# Nanobody variants against a Myxococcia anti-sigma factor antagonist

Target, the anti-sigma factor antagonist: MLKHELTEQAGVVVLRVQEENLDALTVPEARLLVEQLVERGGIKVVFEMSAVKVIDSSGVAIIVSLFKRLRALGGAVRVAGVAGQPKDIFAMLRLDQALPIFPTADEALKGF

Starting nanobody, numbered sequentially along the chain: DVQLVESGGGSVQAGGSLRLSCAASGRDIFSYNFAWFRQAPGKEREFVVAILQLGFRFSYADSVKGRFTISVDNAKDTVYLQMNSLKPEDTAVYYCAATENIYSRLDDLDYWGLGTQVTVSS

This is the structural model for those sequences.
């Protein structure tokens, strides 16, 4: 099972990924968690990835998939803790303009 | 099977905060639903908060909603109870409890810790 911490703050589910790599080796387990979030439907989620040091295209795809699928169901996703190599990847793919990204989960929770 | 050991209890003044931990050993922690219960002297054990891990559903007793938060960290095999804005009526022994996550409800919790004392003084 993907290493993670799960909590809820004021009706917003906070999923903190505790893996250093979000890539083809870990994404299958991340998909299991994403499917559970999507099954809830129209919920608000903070996807906290400050522990993630390395992300590849499959890791990016799973985050984008979560964002699009929850939005389609009336929910929402905010991303927190994007730093280092993931930040460079997000900027390269212009995801910093397409996704609501915040420095910390606390900031992502404000006004959510 | 899972074994549960609570820690982090103690004495705190009203308005304060305390974080309880429940170390879970045995199988993968994601295989279980978790709950916190409490029992004050002379009272029946009462529900505090729970998480049903399949579907990521959270449930809170009305008396603690907005003040208490449950979290589950499978990297540390630990369940937490963050207690804020504590009141004297929160004084109790707090128990961590679990059942296999295939159950959609918490009526019959199979595994219990021995409890940790929380005392909130005026």
């Amino acid at each position: 099972m993907l290493k993670h911490e799960l909590t809820e703050q004021a009706g917003v589910v906070v999923l903190r990924v505790q893996e250093e790599n979000l890539d083809a080796l870990t994404v299958p387990e991340a998909r299991l968690l994403v499917e559970q979030l999507v099954e809830r439907g129209g919920i608000k989620v903070v996807f906290e990835m400050s522990a993630v040091k390395v992300i590849d295209s499959s890791g990016v795809a799973i985050i984008v998939s979560l964002f699009k699928r929850l939005r389609a169901l009336g929910g929402a996703v905010r991303v927190a803790g994007v730093a280092g190599q993931p930040k460079d990847i997000f900027a390269m793919l212009r995801l910093d303009q397409a996704l609501p990204i915040f420095p910390t989960a606390d900031e992502a929770l404000k006004g959510f | 099977d899972v074994q549960l050991v609570e820690s982090g209890g103690g004495s705190v003044q009203a308005g304060g905060s305390l974080r309880l931990s429940c170390a879970a050993s045995g199988r993968d922690i994601f295989s279980y639903n978790f709950a916190w219960f409490r029992q004050a002297p002379g009272k029946e054990r009462e529900f505090v908060v729970a998480i049903l891990q399949l579907g990521f559903r959270f449930s809170y007793a009305d008396s603690v909603k907005g003040r208490f938060t449950i979290s589950v960290d499978n990297a540390k095999d630990t369940v937490y109870l963050q207690m804020n804005s504590l009141k004297p009526e929160d004084t109790a022994v707090y128990y961590c409890a679990a059942t296999e996550n295939i159950y959609s409800r918490l009526d019959d919790l199979d595994y219990w810790g021995l409890g940790t004392q929380v005392t909130v003084s005026s």

Nothing here is measured in the lab; structures and outcomes alike are computational predictions.

## 1. Ile51 to Lys, Gly55 to Asp, Arg57 to Lys, Phe58 to Ser

In the binder's CDR2, Ile51 rests on target Leu6, Gly55 grazes target Gln36 and Arg40, Arg57 lies against that arginine, and Phe58 covers target Leu6, Thr7 and Glu8. Predicted effect: a far worse binder.

No reliable pose emerges. Replacing both hydrophobic neighbours of target Leu6 with polar residues is a plausible cause, though no mutation is isolated.

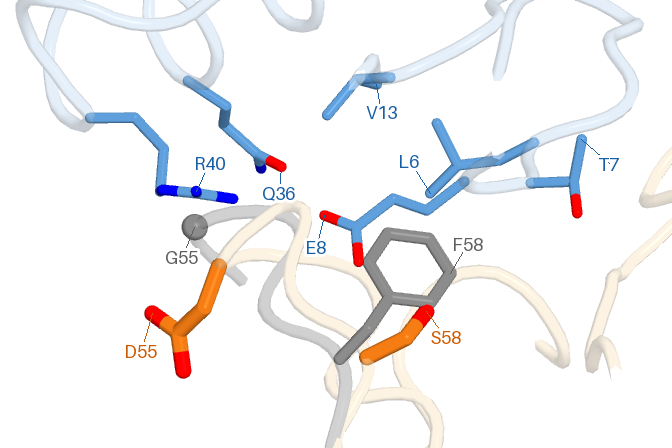
Phe58 to Ser and Gly55 to Asp, overlaid on the baseline pose near target Leu6, Glu8 and Arg40, with old side chains gray, new ones orange and target residues blue. Each close-up shows one of several predicted models, with close polar atoms joined by dashes; the text follows the consensus of the predictions, so the two can differ.

## 2. Phe30 to Leu, Phe58 to Pro

Binder Phe30, in CDR1, contacts target Met1, His4 and Leu33, while binder Phe58 spans target Leu6 to Glu8. For this variant, the modelled interface binds far worse.

The binder's placement becomes uncertain. Proline removes a broad ring and restricts the backbone, which may outweigh the milder change at 30.

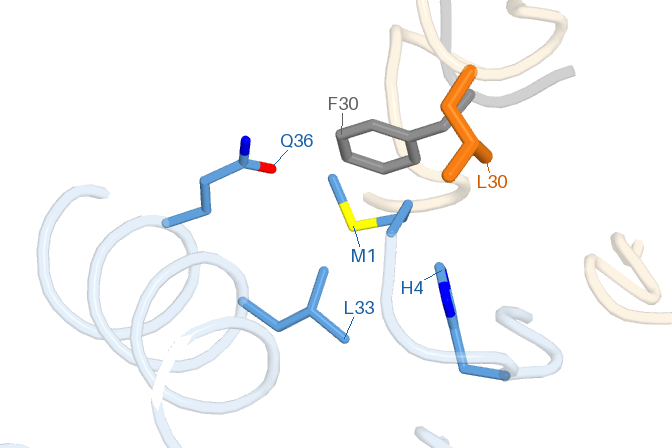
Phe30 to Leu, overlaid on the baseline pose near target Met1, His4 and Leu33.

## 3. Asp28 to Val, Leu54 to Asn, Phe56 to Gln, Arg57 to Gln

Binder Asp28 and Leu54 brush target Met1 and Gln36, respectively. Binder Phe56 nestles among target Leu6, Leu33, Gln36 and Leu37, its backbone hydrogen-bonded to target Arg40, which binder Arg57 also touches. With these mutations, predicted affinity falls steeply.

There is no dependable pose. A polar glutamine among three target leucines is the likeliest liability.

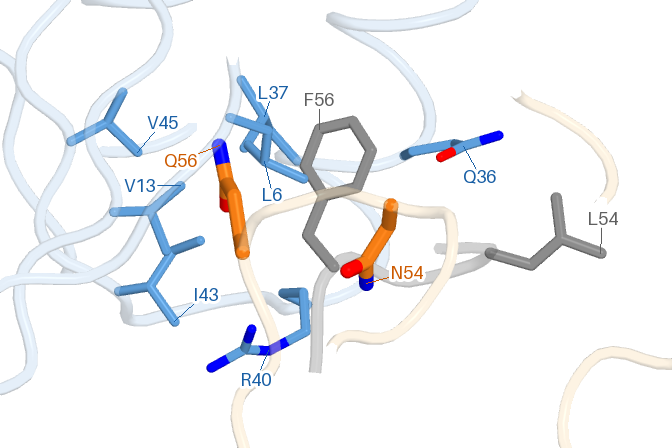
Phe56 to Gln and Leu54 to Asn, overlaid on the baseline pose near target Leu6, Gln36 and Leu37.

## 4. Asp28 to Thr, Phe30 to Ser, Leu54 to Arg, Phe56 to Ile

Binder Asp28 and Leu54 are peripheral, whereas Phe30 and Phe56 both reach target Leu33. Together, the mutations are expected to make the nanobody bind worse.

Binder Ser30 keeps only target Met1, and Thr28 and Arg54 find no lasting partner. Ile56 retains its other contacts but misses target Leu33. Losing both rings from that leucine may explain the decline.

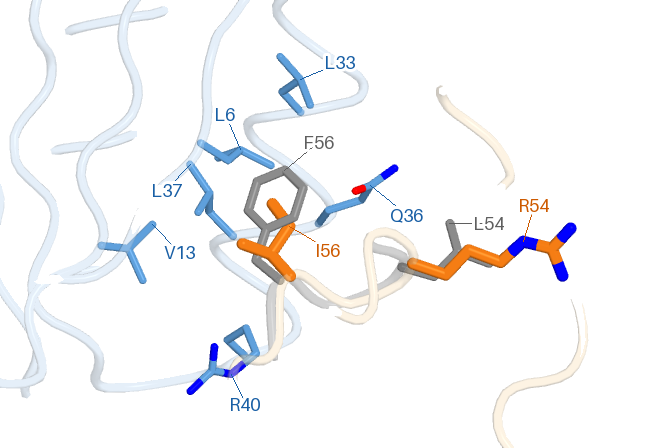
Phe56 to Ile and Leu54 to Arg beside target Leu6, Leu33, Gln36 and Leu37.

## 5. Ser31 to Ile

Binder Ser31, in CDR1, has no persistent target contact. The prediction is severely impaired binding.

The variant has no trustworthy pose. Contacts do not explain this; a bulkier, branched side chain might disturb the loop's shape.

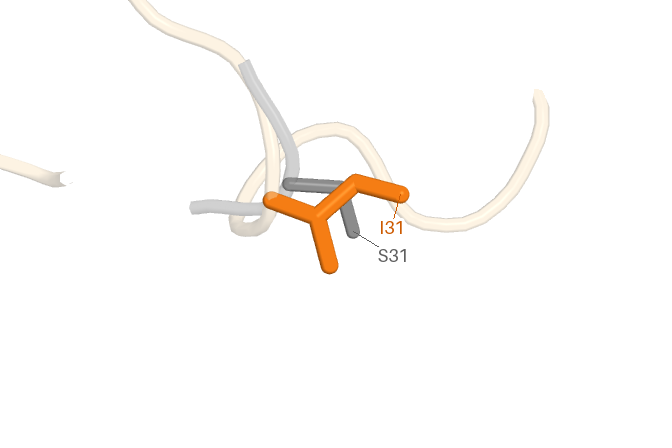
Ser31 to Ile, overlaid on the baseline pose, with no target residue close enough to draw.

## 6. Phe56 to Leu

Binder Phe56 occupies the patch formed by target Leu6, Leu33, Gln36 and Leu37. With leucine there, the computed verdict is a far worse binder.

The pose becomes unreliable, although isoleucine preserved one in variant 4. Hydrophobicity alone seems insufficient here, and side-chain shape probably matters.

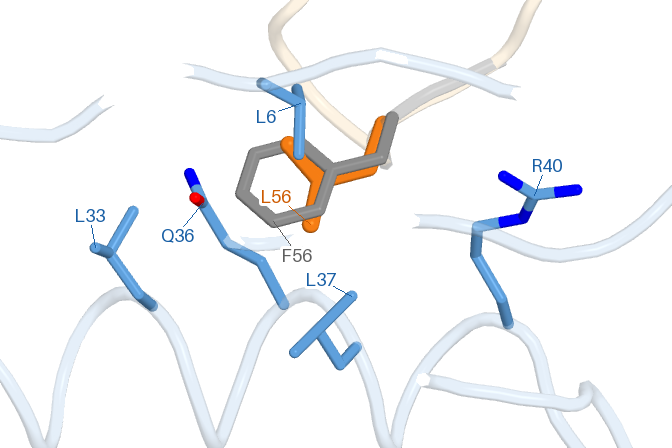
Phe56 to Leu beside target Leu6, Leu33 and Leu37.

## 7. Ile51 to Thr, Arg57 to Tyr

Binder Ile51 touches target Leu6, and binder Arg57 lies against the similarly charged target Arg40. This variant's interface is predicted to bind far worse.

No convincing pose remains. Any relief of charge repulsion does not rescue it; threonine may cover the leucine poorly, or tyrosine may fit badly.

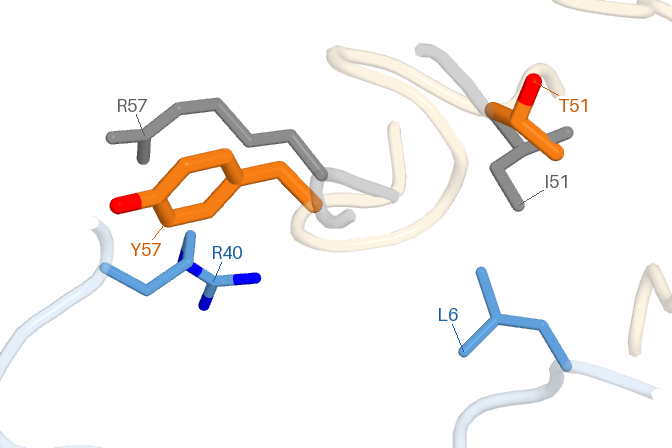
Arg57 to Tyr and Ile51 to Thr, overlaid on the baseline pose near target Leu6 and Arg40.

## 8. Phe56 to Ile, Arg57 to Lys

Binder Phe56 sits on the target's leucine patch, with binder Arg57 against target Arg40. When both mutations go in, predicted affinity rises, and this becomes the baseline.

Ile56 holds target Leu6, Gln36 and Leu37 and the backbone bond to Arg40, which Lys57 only skims. Binder Asp73 gains a salt bridge to target Arg16, while binder Phe58 leaves target Leu6. Reduced repulsion or the new bridge could help, but neither mutation can be credited alone.

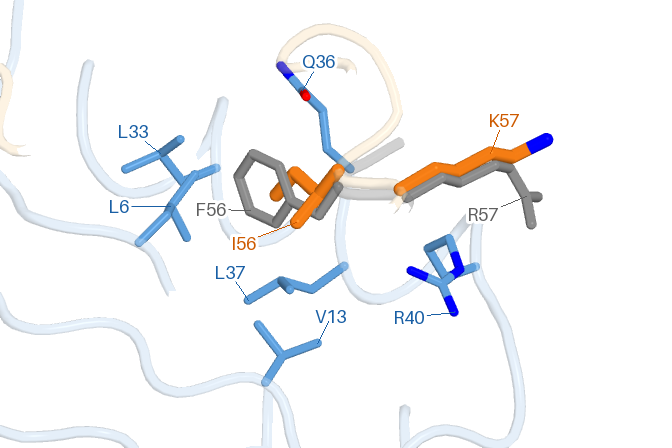
Phe56 to Ile and Arg57 to Lys near target Leu6, Leu37 and Arg40.

## 9. Ile51 to Leu, Leu54 to Asp, Lys57 to Tyr, Phe58 to Tyr

Binder Ile51 contacts target Leu6, and Phe58 contacts target Thr7 and Glu8. Binder Leu54 and Lys57 lightly touch target Gln36 and Arg40, respectively. These changes make the modelled binder far worse.

Its position is unresolved. Tyr57 recurs from variant 7, but again alongside a change at 51, so their effects remain entangled.

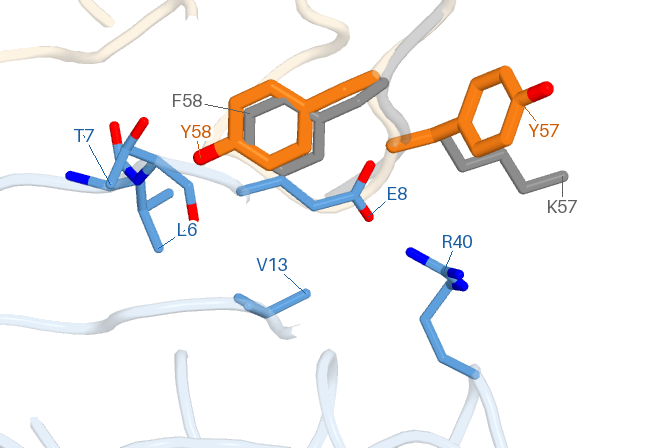
Lys57 to Tyr and Phe58 to Tyr, overlaid on the baseline pose near target Thr7, Glu8 and Arg40.

## 10. Ile51 to Phe, Ile56 to Phe

Both binder isoleucines contact target Leu6, and Ile56 also meets target Gln36 and Leu37. The calculation indicates impaired binding.

Both rings touch target Leu6, as does binder Phe58, and Phe56 regains target Leu33. However, binder Phe30 loses that leucine, binder Tyr60 loses its hydrogen bond to target Glu8, and the Asp73 salt bridge disappears. Three rings around one leucine may crowd the interface.

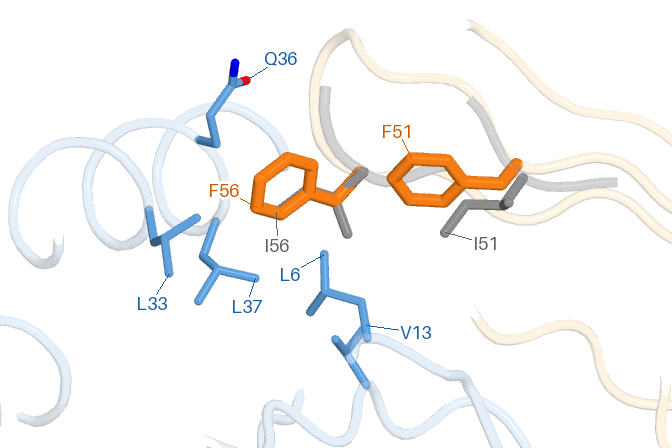
Ile56 to Phe and Ile51 to Phe around target Leu6, Leu33 and Leu37.

## 11. Gly55 to Leu

Binder Gly55 now makes a backbone hydrogen bond to target Gln36. Predicted effect: a better binder, adopted as the baseline.

Leu55 gives up that bond and only brushes target Arg40, but binder Ile56 gains target Val13 and binder Phe58 recovers target Leu6. The benefit seems indirect: replacing flexible glycine may seat CDR2 more snugly.

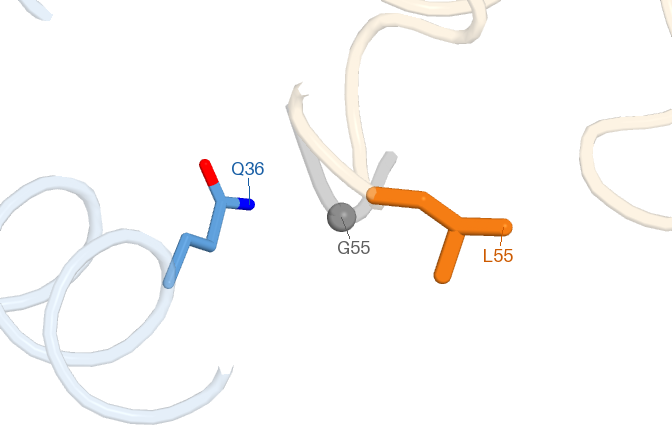
Gly55 to Leu near target Gln36.

## 12. Asp28 to Thr, Ile56 to Phe, Lys57 to Arg, Phe58 to Trp

Binder Asp28 has no stable contact, Ile56 fills the hydrophobic patch, Lys57 grazes target Arg40, and Phe58 covers target Leu6 to Glu8. The modelled interface binds about the same, so the baseline stands.

Thr28 stays free, Phe56 adds target Leu33, Arg57 leans on target Arg40, and Trp58 reaches target Val13. The backbone bond to Arg40 passes from binder 56 to 55, while binder Asn74 loses hydrogen bonds to the backbone of target Leu2 and His4. Gains and losses may cancel.

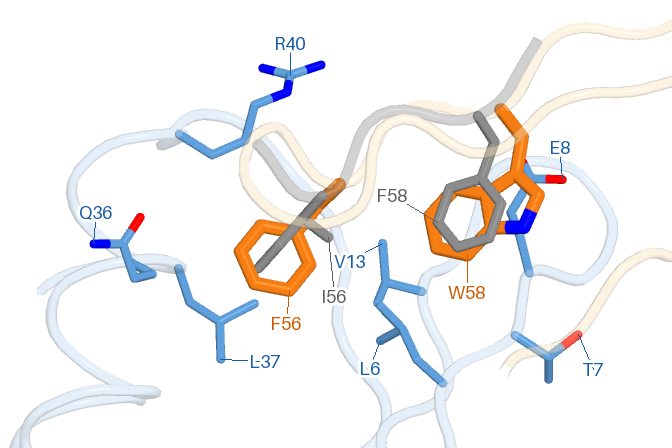
Ile56 to Phe and Phe58 to Trp near target Leu6, Glu8, Val13 and Leu37.

## 13. Gln53 to Leu, Asp107 to Glu

Neither binder Gln53, in CDR2, nor Asp107, in CDR3, touches the target consistently. With both replaced, predicted affinity drops sharply.

Leu53 grazes target Leu6 and Gln36, Glu107 makes no lasting contact, and binder Tyr60 loses its bond to target Glu8. These small changes do not readily explain so large a loss.

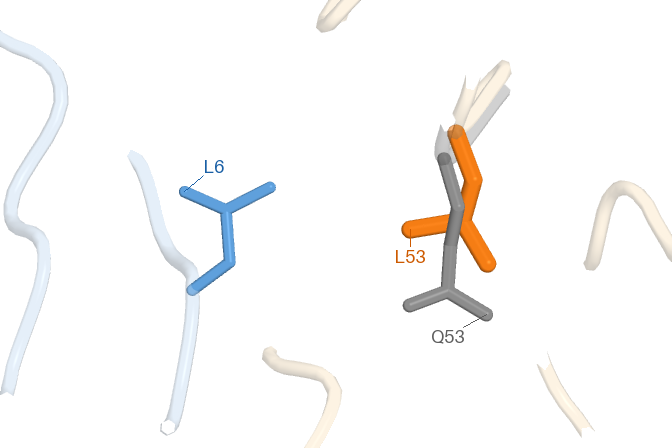
Gln53 to Leu near target Leu6.

## 14. Asn33 to Thr, Leu54 to Arg, Lys57 to Arg, Leu109 to Ile

Binder Asn33 and Leu109 lack steady contacts, while Leu54 and Lys57 skim target Gln36 and Arg40, respectively. The mutations are predicted to make the nanobody bind better, and all four enter the baseline.

Arg54 forms a backbone hydrogen bond to target Gln36, and Arg57 presses against target Arg40 despite their shared charge. Thr33 and Ile109 remain uninvolved. The added contacts may help, although Arg54 made no such bond in variant 4, suggesting that context matters.

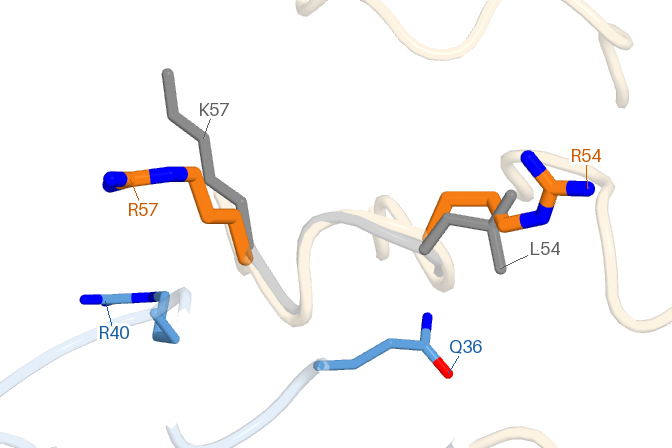
Lys57 to Arg and Leu54 to Arg beside target Gln36 and Arg40.

## 15. Phe30 to Ser, Leu52 to Arg, Arg57 to Lys, Leu106 to Glu

Binder Phe30 now contacts only target Met1, Arg57 meets target Arg40, and Leu52 and Leu106 have no regular partner. The prediction is essentially unaltered binding, and the baseline stays.

Ser30 and Lys57 keep those contacts, while Arg52 and Glu106 add none. Unlike in variant 4, the ring at 30 has already left target His4 and Leu33, so removing it may cost little.

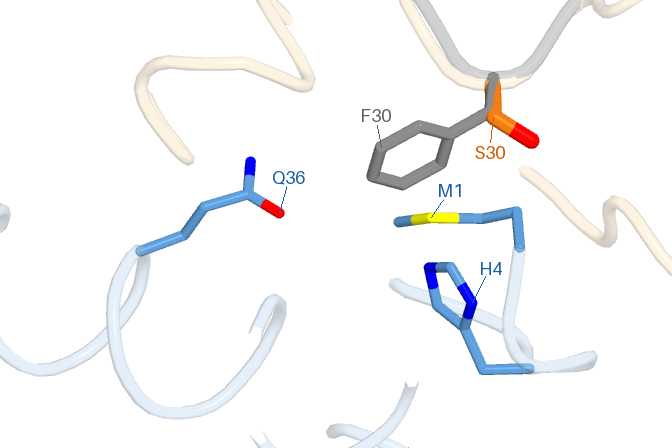
Phe30 to Ser near target Met1 and His4.

## 16. Asp108 to Ala

Binder Asp108, in CDR3, makes no sustained target contact. Predicted effect: probably a neutral change, which is not carried forward.

Alanine makes none either, consistent with this position lying outside the interface.

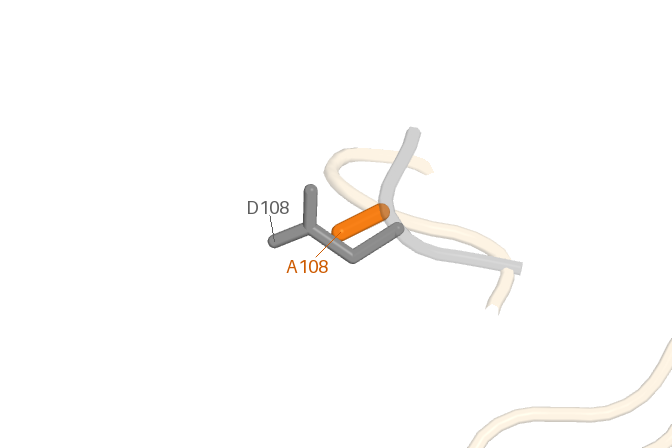
Asp108 to Ala, with no target residue close enough to draw.

## The resulting design and what the target favors

Variant 14 is the best overall, with a confidently modelled interface and far better predicted binding than the start. It carries Asn33 to Thr, Leu54 to Arg, Gly55 to Leu, Phe56 to Ile and Leu109 to Ile; position 57 is back to arginine.

Final sequence: DVQLVESGGGSVQAGGSLRLSCAASGRDIFSYTFAWFRQAPGKEREFVVAILQRLIRFSYADSVKGRFTISVDNAKDTVYLQMNSLKPEDTAVYYCAATENIYSRLDDIDYWGLGTQVTVSS

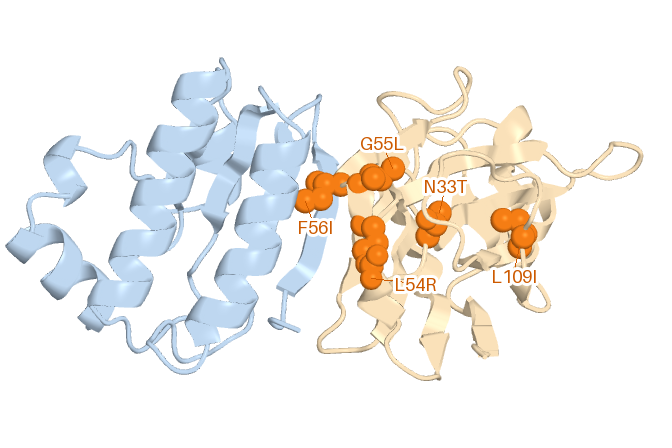
The whole final complex, with the target pale blue, the binder pale orange and side chains differing from the start as orange spheres.

The predictions favor binding through CDR2 and the framework. Binder residues 70 to 75, never mutated, run along the target's N-terminal strand, with Val72 and Asn74 pairing backbone to backbone with target Leu6 and His4. Binder Tyr60 adds a hydrogen bond to target Glu8.

Around target Leu6, the predictions favor hydrophobic side chains of particular shapes: isoleucine at binder 51, isoleucine or phenylalanine at 56, and phenylalanine at 58, where tryptophan also appears tolerated. Beside target Gln36 and Arg40, they favor leucine over glycine at binder 55 and accept arginine at 54 and arginine or lysine at 57.

The clearest things to avoid are leucine at binder 56 and isoleucine at 31, each predicted to be very damaging alone. Replacing Ile51, placing small or polar residues at 56 or 58, tyrosine at 57, and Leu53 with Glu107 also look unfavorable, though only combinations support those warnings.